The target was a secreted protein from Actinomycetes, or possibly one domain of it: MAEPQAPAARYVRFQATTPNARGLYPGVFGLVNRLAREGRLTPGQDEFRRVNNAWYDAAYLTPTTVDPTVYDLDLHPGAVAWFKSSAQHLISRVDGYLTVLAAHGVGCERVTTDDPGVIVYEDDEQVIAKPRP

The starting design was an 87-residue minibinder: DDDDDDDDDDDDDDDDEERLYRKLRRYASAAEERSSGDRPFSERSIKRITKVVDKLGAEITRFKFPDNQELRDEAKRLLKQAQRLLR

Folding the sequences together gives this model.
């Protein structure tokens, strides 16, 4: 009955396998949105992207509407978002983005942790955390 | 009971630089979240955020030197960052 939660970390993030020019690993949503900005998505892939983006936008809280300081560059440098592992309804919908990325040869990895850093925002489905000073 | 509307768009941009700064911080923070790839924003949400940032930018650019020049300089840095991140 019980899942092996201790080996499965409490936080999950999907991110690029290759760092950007700033040495950071963008999240999965940024990778797909970048393909769209570069004009590389087929019409069907772009339609999926727009619909699924809108679904997420409605599906869970946007941290900056609750706490406008969450991504403040001076207060929280390097803040990134993690799903809680319990938020399977959010995590499962990432698969469609992964399919699009794979079709374009863009690497994206699933990262898990029990220690995402200093948590600066938390709700039932997510945390936003920054590196420890 | 002063029922003044704090976030009213009365366009009193000469008087309340701190209110403009707080609003800019909120939308600049959203721009950073979008840029990180941490959350997929709908196209409608991105357009709304961009319009607000541009309006705030116009208001901040028109300000005279306020009592708190440090705050104005911070607002200008945030504005430039937010606009870059929203492109």
């Amino acid at each position: 009955m019980a899942e092996p939660q201790a080996p499965a970390a409490r936080y999950v993030r999907f991110q690029a396998t290759t760092p950007n020019a700033r040495g950071l690993y963008p999240g999965v949503f940024g990778l797909v949105n970048r393909l769209a900005r570069e004009g590389r998505l087929t019409p069907g892939q772009d339609e999926f992207r727009r619909v699924n983006n809108a679904w997420y936008d409605a599906a869970y809280l946007t941290p900056t509407t609750v706490d406008p300081t969450v991504y403040d560059l001076d207060l929280h440098p390097g803040a990134v978002a993690w799903f809680k592992s319990s938020a399977q309804h959010l995590i499962s919908r990432v698969d469609g983005y992964l399919t699009v990325l794979a079709a374009h040869g863009v690497g994206c990895e699933r990262v898990t942790t029990d220690d995402p850093g200093v948590i600066v925002y938390e709700d039932d489905e997510q945390v936003i955390a920054k590196p420890r000073p | 009971d002063d029922d003044d509307d704090d976030d009213d768009d009365d366009d009193d941009d000469d008087d309340d630089e701190e209110r403009l700064y707080r609003k800019l911080r909120r939308y600049a923070s959203a721009a950073e979240e979008r840029s990180s790839g941490d959350r997929p924003f709908s196209e409608r949400s991105i357009k709304r955020i961009t319009k607000v940032v541009d309006k705030l930018g116009a208001e901040i650019t028109r300000f005279k030197f306020p009592d708190n020049q440090e705050l104005r300089d911070e607002a200008k840095r945030l504005l430039k960052q937010a606009q870059r991140l929203l492109r």

The site combined helices bearing target Arg49 and Asp57, a stretch from Tyr60 to Asp74, and strand residues Arg13, Val80 and Ala81. The binder's first helix lay against target Pro68 and Tyr71, and the following loop reached Arg13 and Asp57. All structures were modeled, so every effect on binding described here is a prediction. Each mutant was built from, and compared with, the template, meaning the best design so far.

## Arg25Glu and Arg87Ser

Binder Arg25, in the first helix, formed a salt bridge with target Asp72, while terminal Arg87 grazed target Arg37. The mutant ranked far worse and could not be placed reliably. Glutamate may have been repelled by Asp72, although the two swaps were not separated.

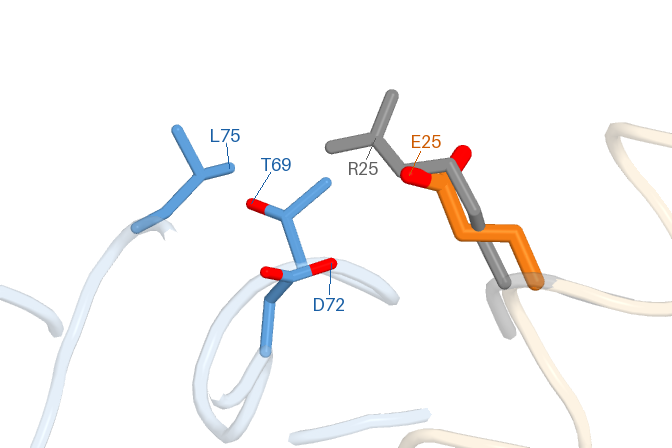
Arg25Glu near target Thr69, Asp72 and Leu75, with the old side chain gray, the new one orange and target residues blue. Throughout, dashed lines are the polar contacts of just the one model drawn; the text counts only contacts that most of the models share.

## Glu33Arg and Gln81Met

Binder Glu33, also in the first helix, rested against target Tyr71, and Gln81 in the third helix brushed target Leu73. This pair was predicted to impair binding greatly. No dependable model of the complex emerged, so contacts offered no explanation.

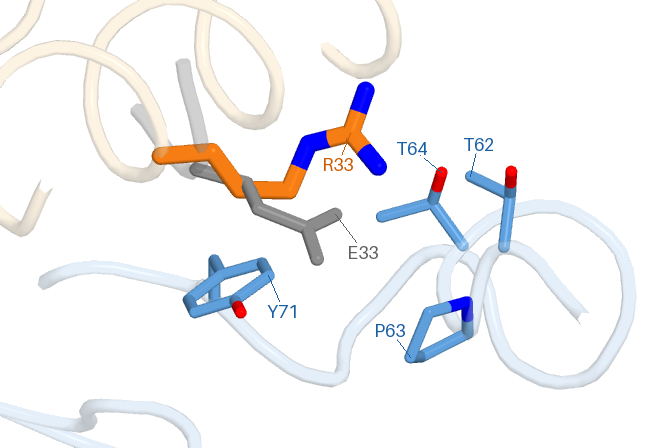
Glu33Arg beside target Thr62, Pro63, Thr64 and Tyr71.

## Arg25Lys and Arg39Met

Binder Arg25 paired with target Asp72. Arg39, in the loop, bridged to target Asp57 and hydrogen-bonded to Thr62 and the backbone of Tyr56, Asp57, Tyr60 and Leu61. The mutant was inferior by the score. Lys25 kept its salt bridge and added another to Asp74, but Met39 merely lay against Tyr60, Thr62 and Pro63. Binder Ser42 and Ser45 also lost hydrogen bonds to Asp57, making the depleted polar network the likelier cause.

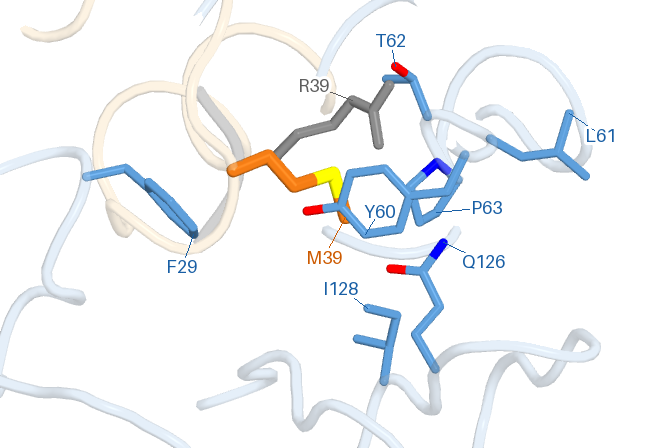
Arg39Met among target Phe29, Tyr60, Leu61, Thr62 and Pro63.

## Glu33Arg and Phe41Leu

Binder Glu33 contacted target Tyr71, and Phe41 in the loop contacted target Thr62. The design ranked far worse, with no credible placement. Two such results cast suspicion on Arg33, whose charge may have suited this partly nonpolar patch poorly, though it was never tested alone.

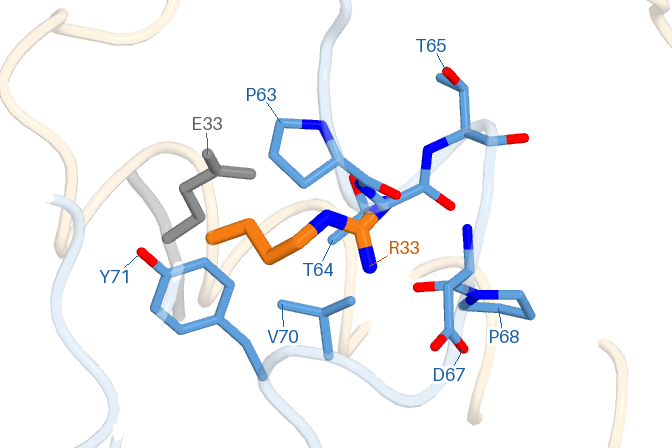
Glu33Arg laid onto the earlier design's pose, near target Pro63, Thr64, Pro68 and Tyr71.

## Asp38Leu and Ser42Tyr

In the binder's loop, Asp38 formed a salt bridge with target Arg13 and hydrogen bonds with Tyr71 and the Ala81 backbone, while Ser42 hydrogen-bonded to target Asp57. By the score, the mutant was far inferior, and its position was uncertain. Leucine could not replace the carboxylate's bonds, and tyrosine may have been too large for the serine's place.

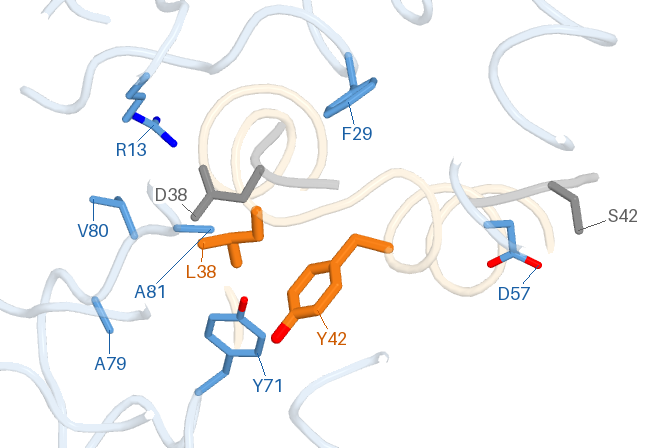
Asp38Leu and Ser42Tyr with target Arg13, Asp57, Tyr71 and Ala81.

## Asp5Glu and Glu33Met

Binder Asp5, in the acidic tail, had no steady target contact, whereas Glu33 lay against target Tyr71. These swaps were predicted to improve binding, and the mutant became the template. Glu5 remained free, while Met33 reached Pro63 and Thr64 as well as Tyr71. A flexible, uncharged side chain probably suited those rings and the threonine methyl group better.

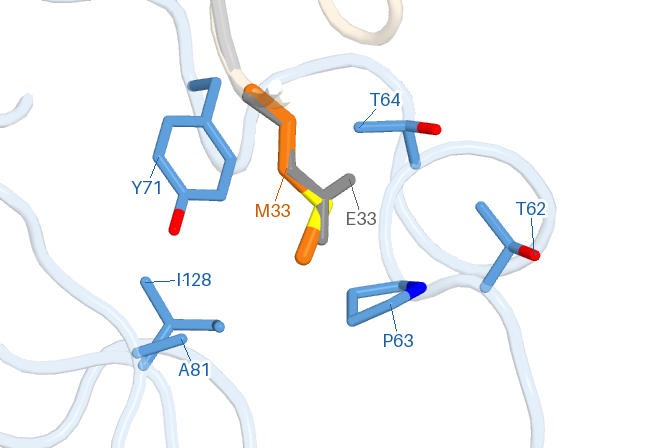
Glu33Met beside target Pro63, Thr64 and Tyr71.

## Asp7Asn and Ser42Thr

Binder Asp7 made no lasting contact, while Ser42 hydrogen-bonded to target Asp57 through both side chain and backbone. The mutant ranked worse. Thr42 still touched Asn53, Ala54 and Asp57 but lost both bonds, suggesting that its extra methyl group disturbed a close fit.

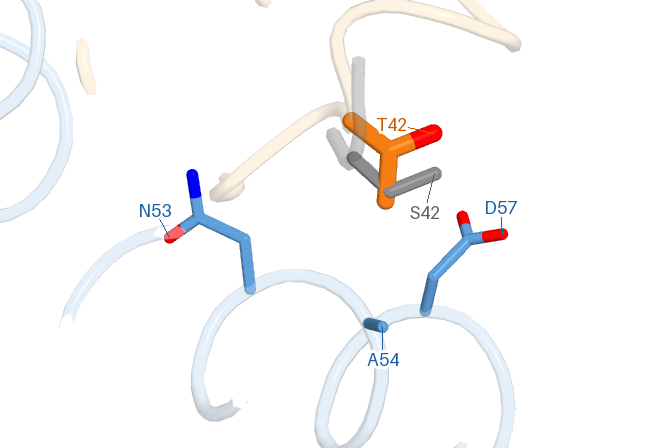
Ser42Thr against target Asn53, Ala54 and Asp57.

## Arg34Asn and Glu43Lys

Binder Arg34, in the first helix, sat near the like-charged target Arg37. Glu43, in the second helix, paired with target Arg49 and touched Arg50. Predicted binding was greatly impaired. Neither new residue kept a steady contact, and placing lysine near two arginines probably cost more than removing Arg34 could recover.

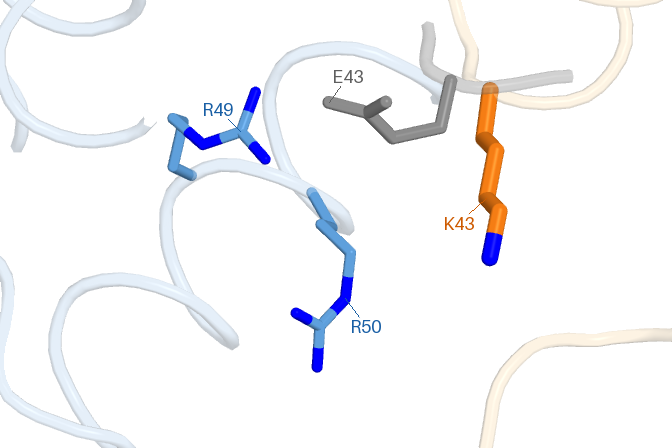
Glu43Lys near target Arg49 and Arg50.

## Asp7Asn and Leu85Phe

Neither binder Asp7 in the tail nor Leu85 in the third helix touched the target consistently. The mutant was superior by the score and became the template, carrying both swaps forward alongside Glu5 and Met33. Neither new residue engaged the target. Binder Arg22 gained contact with target Pro68, but other contacts disappeared, leaving the improvement unexplained. Asn7's presence here also pointed to Thr42 as the earlier liability.

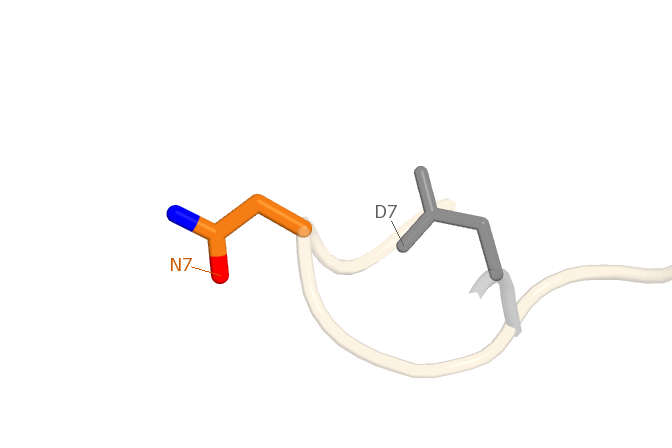
Asp7Asn with the old binder laid onto the new pose and no target residue close enough to draw.

## Arg25Met and Arg39Tyr

In this template, binder Arg25 leaned on target Pro68, and Arg39 retained its network around target Asp57 and Thr62. The mutant ranked about the same, and the template was kept. Met25 only skimmed Pro68 and Thr69. Tyr39 lost the salt bridge but hydrogen-bonded to Asp57 and Thr62 and lay against Tyr60, apparently supplying polar contacts that methionine could not.

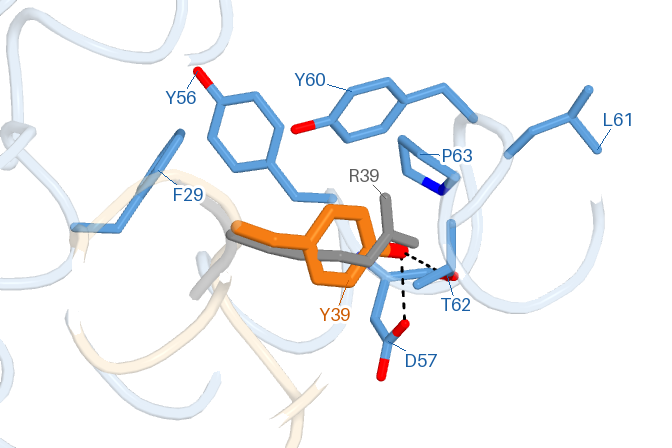
Arg39Tyr among target Asp57, Tyr60, Leu61 and Thr62.

## Glu32Gln and Arg87Ala

Binder Glu32, in the first helix, bridged to target Arg22 and touched Tyr71 and Leu73; Arg87 had no stable contact. The result ranked far worse. Gln32 preserved the packing but lost the salt bridge. That loss may have contributed, although an indirect effect of Ala87 could not be excluded.

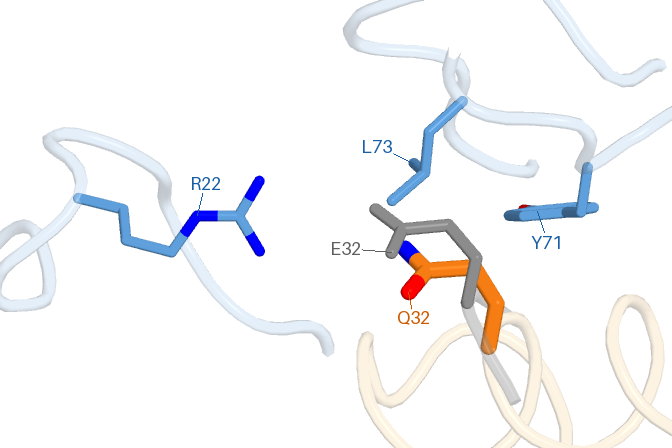
Glu32Gln beside target Arg22, Tyr71 and Leu73.

## Glu32Gln and Ser36Leu

Binder Glu32 paired with target Arg22, and Ser36, at the first helix's end, made a backbone hydrogen bond with target Gly27. This combination was predicted to impair binding. Leu36 kept that bond and reached target Leu24 and Val80, while Gln32 again lacked the salt bridge. The milder decline suggested that Gln32 alone did not account for the preceding result.

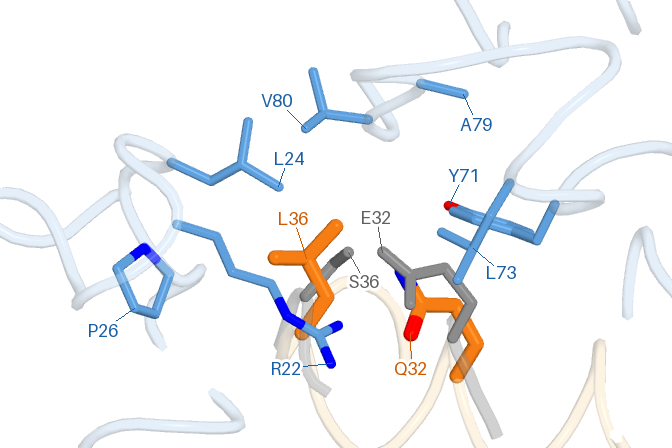
Ser36Leu and Glu32Gln near target Arg22, Leu24, Tyr71 and Val80.

## Arg26Leu and Ser36Tyr

Binder Arg26, in the first helix, lay against target Thr65 and Pro68, and Ser36 bonded to the target Gly27 backbone. The mutant proved far inferior by the score. Leu26 touched Thr64 and Pro68, while Tyr36 contacted Leu24 and Leu73 and hydrogen-bonded to target Arg22. Binder Glu32 lost its bridge to that arginine and Ser29 its bond to the target Tyr71 backbone, so the ring may have disrupted existing interactions.

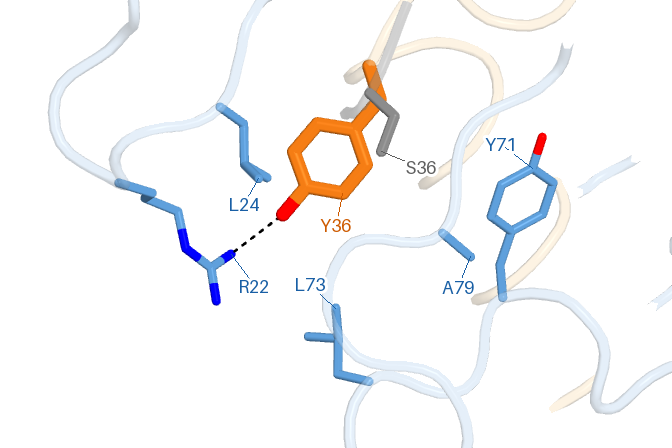
Ser36Tyr among target Arg22, Leu24, Tyr71 and Leu73.

## Ser36Leu and Ser42Thr

Binder Ser36 hydrogen-bonded to target Gly27, and Ser42 to target Asp57. Together the swaps ranked far worse. Leu36 added contacts with Leu24 and Tyr71, but Thr42 touched only Ala54. Threonine had again lost the Asp57 bonds, which probably deepened the decline.

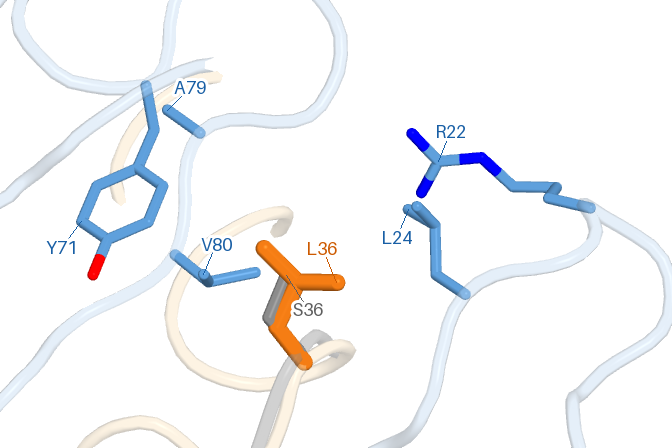
Ser36Leu near target Arg22, Leu24, Tyr71 and Val80.

## Asp15Thr and Ser36Leu

Binder Asp15, in the tail, had no persistent contact, and Ser36 met target Gly27 through its backbone. The mutant was inferior by the score. Thr15 stayed free, while Leu36 kept the backbone bond and touched target Tyr71, which binder Ser29 no longer leaned against. Every mutant enlarging position 36 had lost ground, suggesting that bulk there unsettled neighboring contacts.

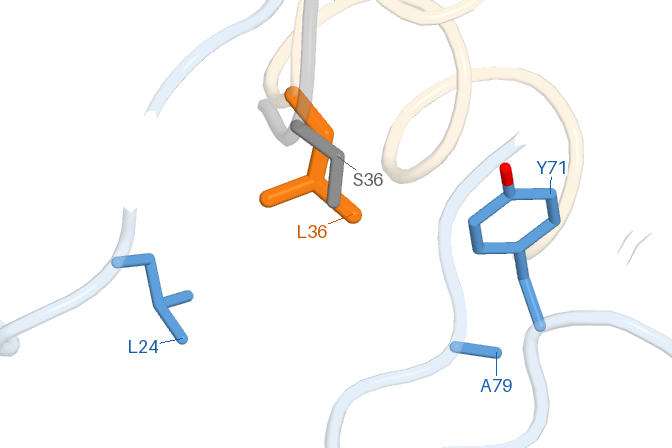
Ser36Leu beside target Leu24, Tyr71 and Ala79.

## Met33Val and Asp38Tyr

Binder Met33 covered target Thr64 and Tyr71, and Asp38 linked target Arg13, Tyr71 and Ala81. A large impairment of binding was predicted, and the complex could not be modeled with confidence. Valine had less reach than methionine, while tyrosine, like leucine earlier, removed the charge facing Arg13. Either could have been responsible.

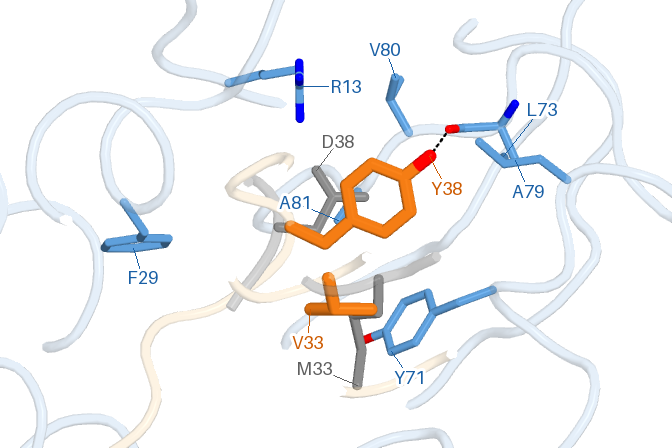
Asp38Tyr and Met33Val with target Arg13, Tyr71, Val80 and Ala81.

## Gly37Ile and Arg39Met

Binder Gly37, in the loop, lightly touched target Gly27 through Gly30, and Arg39 bonded around target Asp57 and Thr62. The mutant ranked far worse, without a trustworthy orientation. Met39 had previously allowed a modeled interface, on an earlier template, so branched isoleucine may have added a clash or restricted the turn.

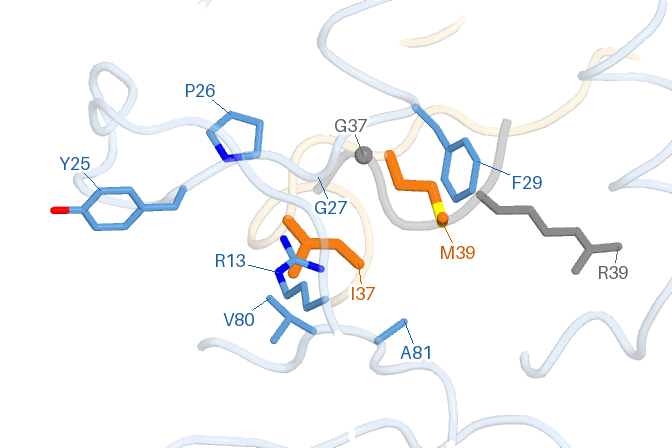
Arg39Met and Gly37Ile laid onto the earlier design's pose, near target Arg13, Gly27, Phe29 and Val80.

## Gly37Tyr and Pro40Tyr

Binder Gly37 skirted the target backbone around Phe29. Pro40 nestled against target Phe29, Asn53 and Tyr56, with a backbone hydrogen bond to Asn33. By the score this mutant was far inferior, and no convincing arrangement was found. Two large rings plausibly overfilled the site or altered the loop's shape.

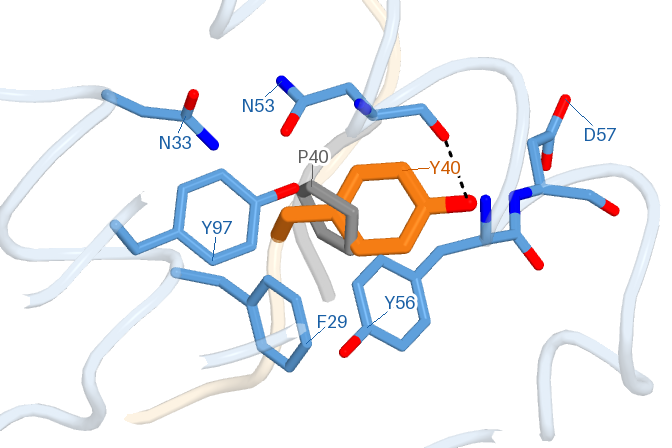
Pro40Tyr among target Phe29, Asn33, Asn53 and Tyr56.

## The final design and the target's preferences

The best design carried Asp5Glu, Asp7Asn, Glu33Met and Leu85Phe. It ranked far better than the start and had a confidently predicted interface: DDDDEDNDDDDDDDDDEERLYRKLRRYASAAEMRSSGDRPFSERSIKRITKVVDKLGAEITRFKFPDNQELRDEAKRLLKQAQRFLR

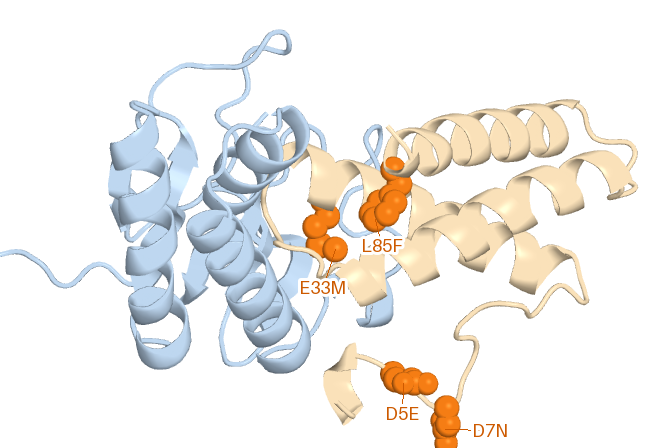
The whole final complex, with the target pale blue, the binder pale orange and side chains differing from the start as orange spheres.

Because swaps came in pairs, preferences at single positions remained inferences. The predictions favored a compact binder loop with small Ser36 and Gly37, acidic Asp38 facing target Arg13, and Pro40 against target Phe29 and Tyr56. Position 39 appeared to need hydrogen bonding to target Asp57 and Thr62, which arginine or tyrosine supplied, while position 42 favored serine beside Asp57. In the helices, the models favored methionine at 33 against target Thr64 and Tyr71, and glutamates at 32 and 43 opposite target Arg22 and Arg49.

The predictions argued against bulk at binder positions 36, 37, 40 and 42, removal of the carboxylate at 38, positive charge at 33 or 43, and negative charge at 25. Added hydrophobic contact tended to go unrewarded when established hydrogen bonds or salt bridges were lost with it.